A binder for this site on the peptidoglycan-associated lipoprotein of a Rhodospirillaceae bacterium has a mixed surface to cover. Aromatic and aliphatic side chains lie among charged ones and stretches of exposed loop backbone, so the task is to bury the greasy parts without leaving polar groups short of partners.

The target sequence is: MLKRLVLIGAALVLAACSTPQVNDDPAVVYSSSAGSDGLSIDTGRIGSLAELVGGDTVVYFAFNSAALSDDAQIIVRAWAQGLQEHDNISVVVEGHCDERGSREYNLALGEQRASAIRNLLISLGVAGDRVATTSYGKERPVVSGHDIDAWALNRRGALTLG

The starting design, a 67-residue minibinder, is: QFPYDDLSDEELEQGSREFKEMAKSMSRETLLKVLAELKEMKEEAEGKGLNYIKEQIEITANQLAAQ

All structures and outcomes here are predicted, not measured.

The binder's N-terminal loop lies against the target's F63 and R100, its first helix runs past the target's N64 and Y105, and its second helix meets the target's G101 to E104. Each design is made from the best design so far and compared with it, and only improvements are carried forward. Substituted positions always belong to the binder, and the residues they touch belong to the target.

The first design substitutes M to Q at position 26, a loop residue resting on the target's Y105. This yields a much looser predicted binder. The glutamine only grazes A108, and a polar amide is probably a poor replacement for a thioether beside an aromatic ring.

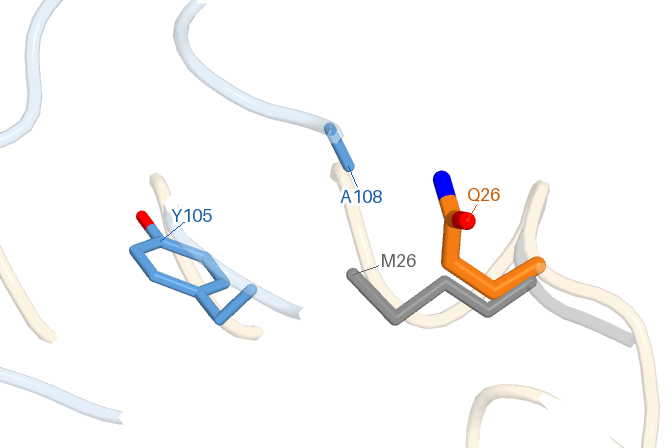
M to Q at position 26 near the target's Y105 and A108, with the old side chain gray, the new one orange and target residues blue. Here and below, any dashes link polar atoms that lie close in one sampled model; the description keeps to bonds found in a majority of the models.

Next is T to S at position 30, in helix 2, where threonine just brushes the target's E104. Binding is predicted to improve, and S30 is kept. Serine sits against E104 and hydrogen bonds to it, and the binder's M26 now reaches E104 too. Losing the methyl may free the hydroxyl to face the carboxylate.

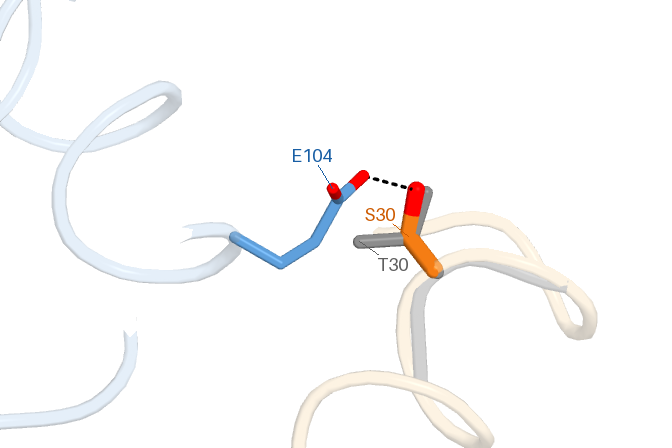
T to S at position 30 beside the target's E104, with the old binder laid onto the new pose.

Another design combines Y to F at position 4, K to Y at 33 and E to Q at 37. Y4 lies against the target's F63 and R100 and hydrogen bonds to the G101 backbone, K33 touches E104, and E37 meets S102 and bonds to the R103 backbone. Together they produce far looser predicted binding. The binder adopts a different pose, with F4 on N64 and Y105, Y33 on Q73 and L120, and Q37 skimming A116. The lost backbone bonds may have set the register, but no single substitution can be blamed.

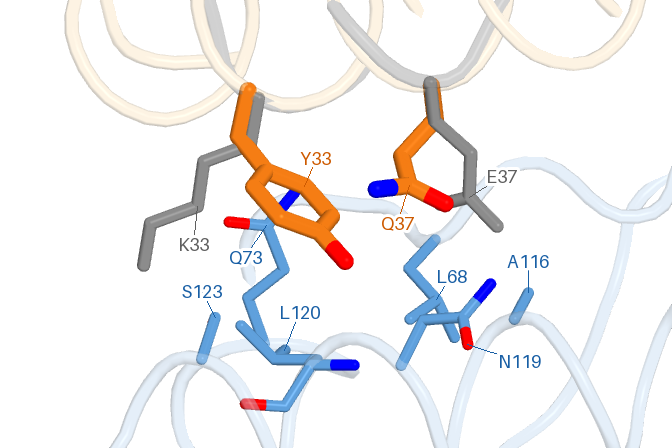
E to Q at position 37 and K to Y at 33 near the target's Q73, A116 and L120, with the old binder laid onto the new pose.

L to I at position 7 alters a loop residue that leans on the target's F63. It hurts predicted binding. Isoleucine still reaches F63, but the pose shifts and the binder's P3 no longer rests against R100, suggesting that branching near the backbone displaces the loop.

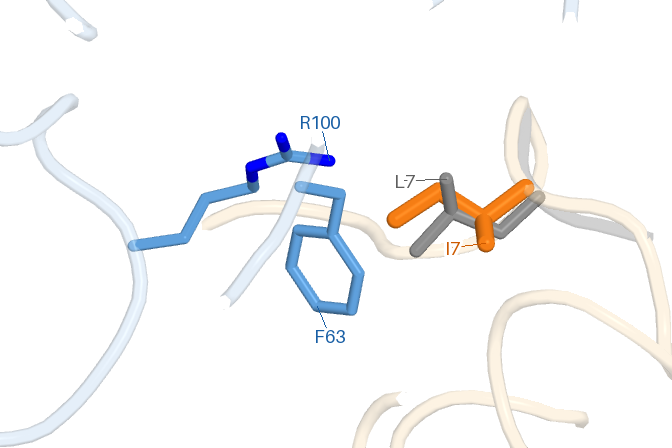
L to I at position 7 by the target's F63 and R100, with the old binder laid onto the new pose.

The same substitution is then paired with V to R at position 34, where valine in helix 2 contacts the target's E104 and Y105. This variant shows greatly reduced predicted binding and cannot be placed reliably. Arginine might seem a natural partner for E104, but there may be too little room, and I7 is already a liability.

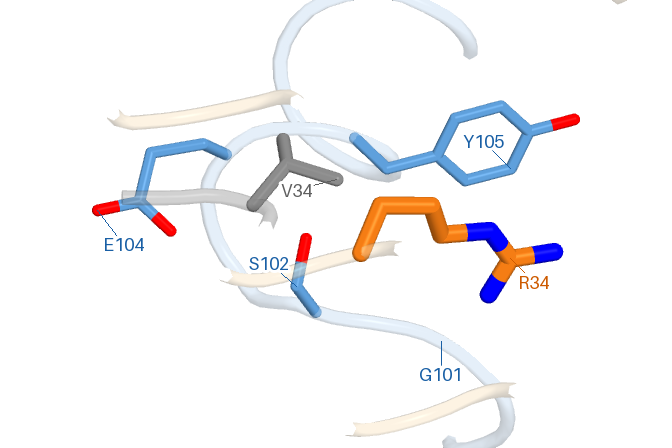
V to R at position 34 among the target's G101, S102, E104 and Y105.

D to Y at position 6 comes with K to Y at 33. D6 forms a salt bridge with the target's R100 and touches I148, while K33 lies along E104. The pair yields a much looser predicted binder with no dependable pose. Each substitution removes a charge complementary to the target, a plausible but unisolated cause.

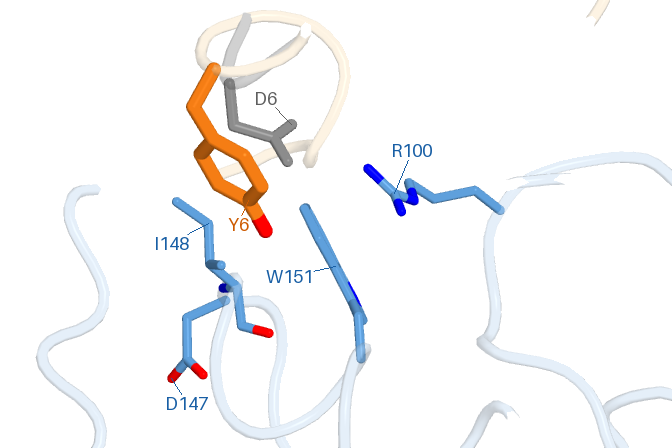
D to Y at position 6 near the target's R100, I148 and W151, with the variant laid onto the earlier pose.

The next design has P to S at position 3 and M to F at 22. P3 sits against the target's R100, and M22, in helix 1, spans Y105, A108, L109 and Q112. Binding is predicted to be badly compromised. S3 keeps a backbone hydrogen bond to R100, but F22 reaches only Y105 and A108. The binder's F2 picks up E99, while its Y4 loses the G101 bond and its M26 leaves E104 and Y105, so the disturbance appears to spread across the interface.

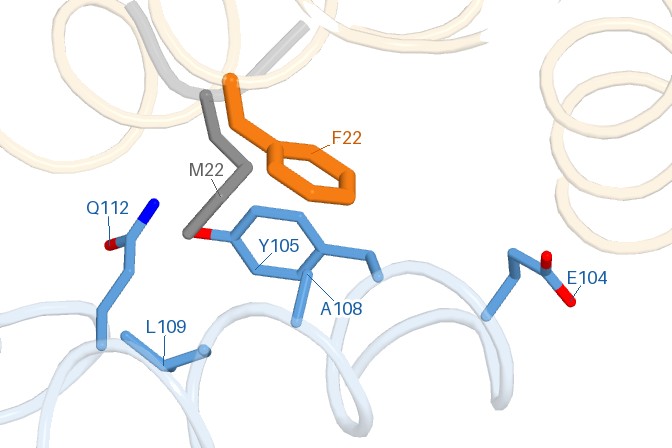
M to F at position 22 facing the target's Y105, A108, L109 and Q112.

V to I at position 34, against the target's E104 and Y105, is combined with Q to E at 56, a helix 3 residue without a steady partner. This produces tighter predicted binding, and both are kept. I34 holds the same neighbors, E56 grazes N64, and the binder's M26 slips off E104 and Y105. The extra carbon at 34 may fill space better, but the contacts do not settle where the gain comes from.

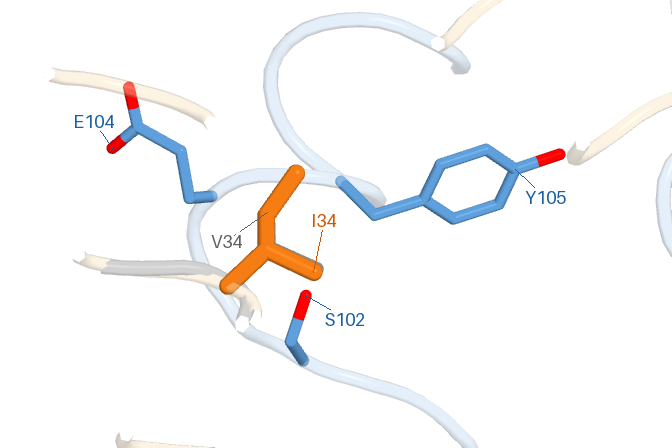
V to I at position 34 beside the target's S102, E104 and Y105.

Y to I at position 4, D to E at 6 and E to G at 18 change the residues that respectively bond to the target's G101, pair with R100 and touch N64. The combination hurts predicted binding severely. I4 loses its hold, E6 touches I148 without the salt bridge, and G18 only skims N64 and Y105. New contacts from the binder's F2, Q14 and E37 apparently cannot make up for an unanchored loop, and glycine may also weaken helix 1.

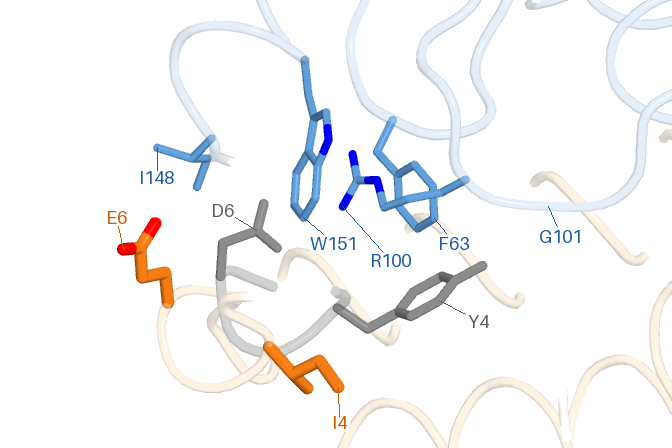
D to E at position 6 and Y to I at 4 near the target's F63, R100, G101 and I148.

S to L at position 16 concerns a helix 1 residue with no lasting contact. Predicted binding is essentially unchanged, and serine stays. Leucine finds no partner either, which probably explains the indifference.

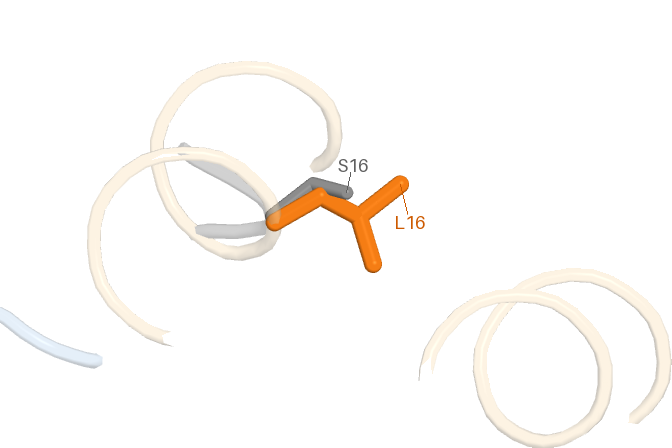
S to L at position 16, with no target residue close enough to draw.

G to F at position 15 is joined by K to L at 33. The G15 backbone hydrogen bonds to the target's N64, and K33 flanks E104. They yield a far looser predicted binder whose placement is uncertain. Glycine may allow a close approach that a ring would block, though losing the lysine could matter too.

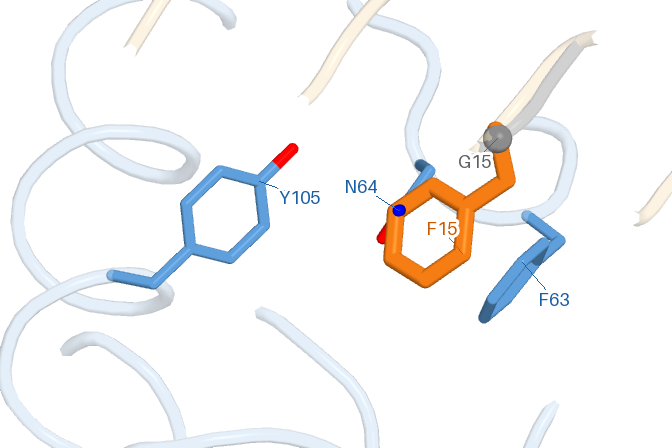
G to F at position 15 by the target's F63, N64 and Y105, with the variant laid onto the earlier pose.

D to W at position 6 and M to I at 22 replace the partner of the target's R100 and the residue spanning Y105 to Q112. Binding is expected to suffer. Tryptophan lies against D147, I148 and W151 but forms no salt bridge, and isoleucine misses A108, which the binder's M26 takes up. The added surface seems not to repay those losses.

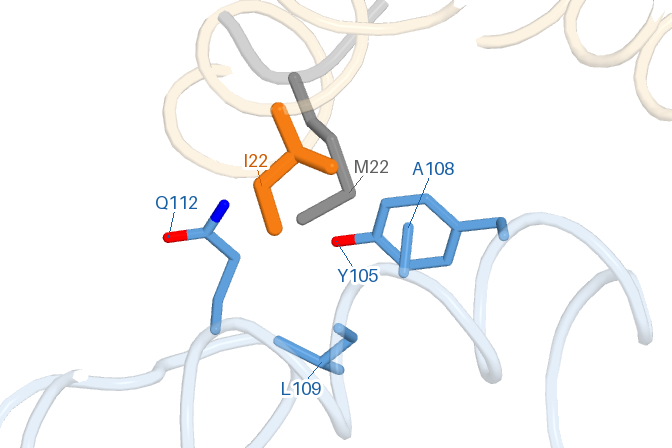
M to I at position 22 facing the target's Y105, A108, L109 and Q112.

M to W at position 22, on that same patch, is tried with M to F at 41, which touches the target's G101 from helix 2. The result is far looser predicted binding, without a trustworthy pose. One or both rings may be too bulky for a space that accepts flexible methionine.

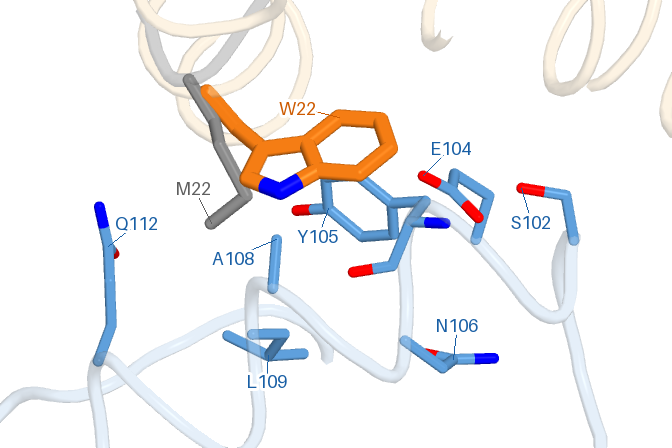
M to W at position 22 near the target's Y105, A108, L109 and Q112, with the variant laid onto the earlier pose.

L to F at position 7, on the target's F63, accompanies S to T at 30, the hydrogen bond partner of E104. This hurts predicted binding greatly. F7 reaches both F63 and R100, and the binder's E37 gains a bond to S102, but T30 touches E104 without bonding. Undoing the earlier gain probably accounts for part of the drop, and the ring's share is unknown.

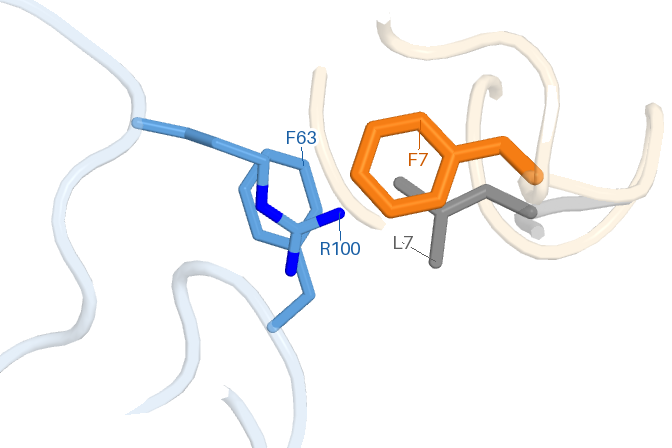
L to F at position 7 beside the target's F63 and R100.

Q to M at position 1, which brushes the target's H146 and D147, comes with D to N at 6, the salt bridge to R100. The variant shows reduced predicted binding. M1 has no steady partner, while N6 keeps I148, loses W151 and holds R100 by a hydrogen bond. Asparagine is nearly the same shape as aspartate, so the missing charge is the likelier cause.

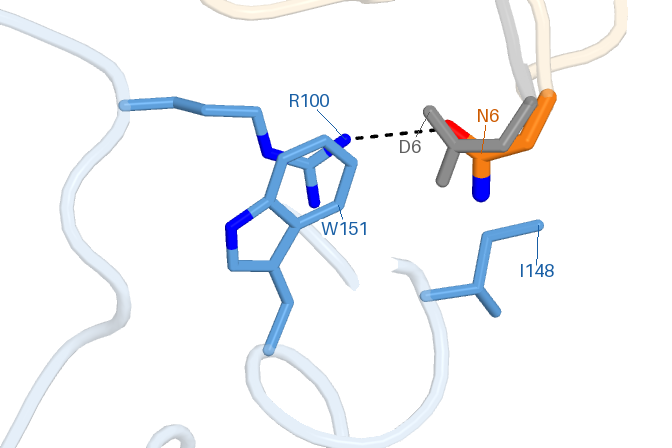
D to N at position 6 near the target's R100, I148 and W151.

M to F at position 22 is now made alone, opposite the target's Y105, A108, L109 and Q112. It yields a much looser predicted binder. Phenylalanine touches the same residues, so the contacts do not explain the loss. Perhaps an unbranched, flexible chain follows this surface as neither a ring nor isoleucine can.

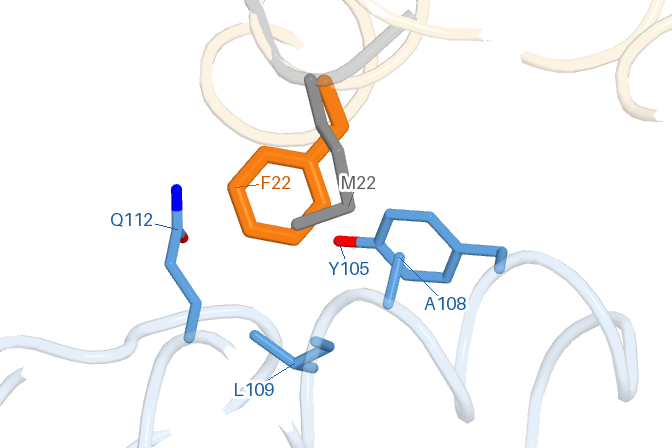
M to F at position 22 with the target's Y105, A108, L109 and Q112.

Another design carries S to L at position 16, E to F at 18 and E to K at 46. E18 touches the target's N64 from helix 1, while S16 and the loop residue E46 have no regular partners. Binding is predicted to improve, and all three are kept. F18 spreads over N64, S65, A66 and L109, the binder's Q14 bonds to the N64 backbone, and its M26 returns to Y105. L16 and K46 stay off the interface. Since L16 alone is neutral, the ring bridging the target's loop and helix is the likeliest contributor, although a charge effect from K46 is not excluded.

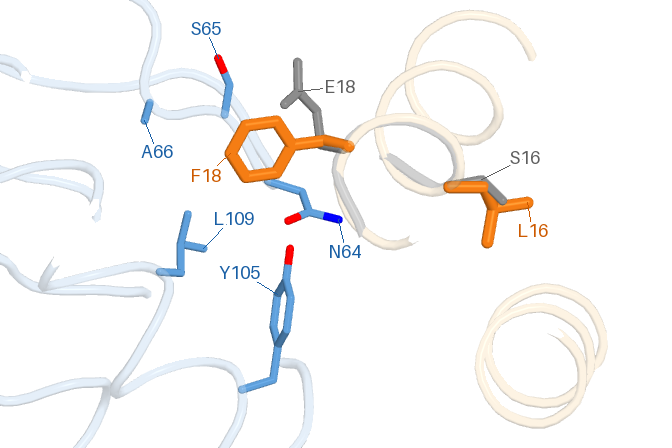
E to F at position 18 and S to L at 16 with the target's N64, S65, A66 and L109, the old binder laid onto the new pose.

E to K at position 13, S to G at 25 and K to E at 42 all alter helical residues lacking stable contact with the target. They produce roughly equivalent predicted binding and are not kept. The replacements also make no lasting contact, presumably why they are tolerated.

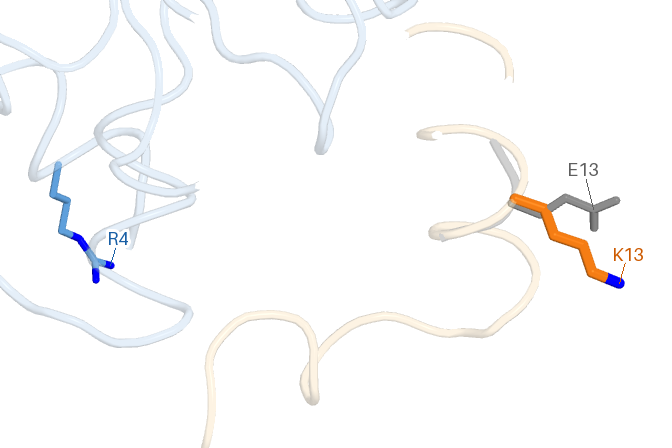
E to K at position 13, with the target's R4.

I to Y at position 34 changes the residue set against the target's E104 and Y105. It hurts predicted binding severely, leaving no reliable pose. Taken with the arginine design, this suggests a space suited to a compact aliphatic side chain.

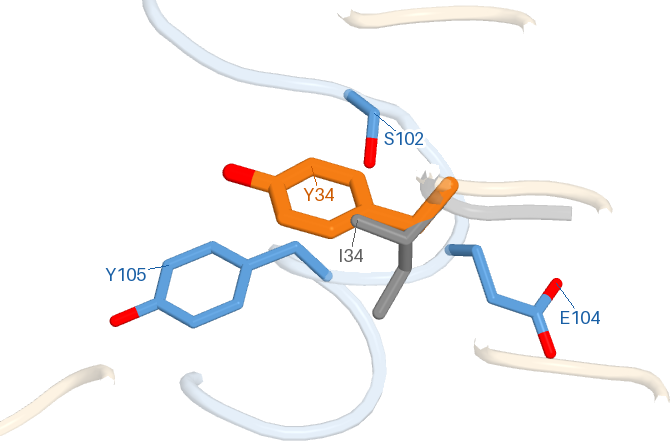
I to Y at position 34 beside the target's S102, E104 and Y105.

The best design overall carries L16, F18, S30, I34, K46 and E56. It has a confidently modelled interface and is predicted to bind far better than the start.

Its sequence is: QFPYDDLSDEELEQGLRFFKEMAKSMSRESLLKILAELKEMKEEAKGKGLNYIKEEIEITANQLAAQ

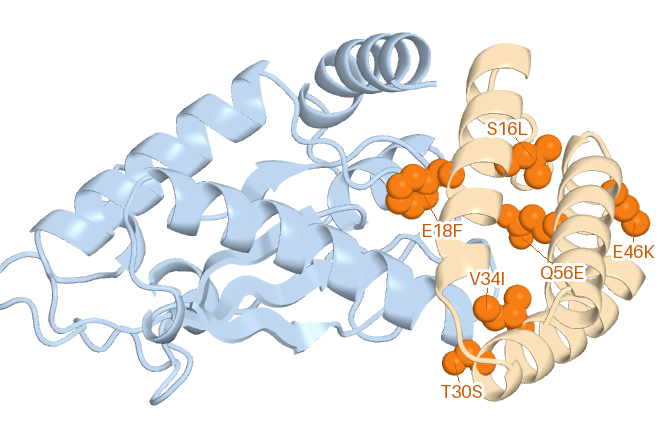
The whole final complex, with the target pale blue, the binder pale orange and side chains that differ from the start as orange spheres.

Against this target, the predictions favor closely fitted nonpolar side chains around the target's Y105 and L109: methionine at binder positions 22 and 26, a compact aliphatic residue at 34, and probably an aromatic ring at 18 to reach the target's N64 to A66 loop. The binder's F19 and Y52 also lie on Y105 and F63 respectively, though neither is varied, and leucine is the preferred partner for F63 at position 7.

Around these, the predictions favor polar anchors: serine at 30 for the target's E104, aspartate at 6 for R100, and, on the evidence of combined substitutions, tyrosine at 4 and glutamate at 37 for the G101 and R103 backbone, glycine at 15 for N64, and lysine at 33 beside E104. They disfavor rings at 22, long or bulky residues at 34, a polar amide at 26, and giving up a salt bridge or backbone hydrogen bond in exchange for more hydrophobic surface.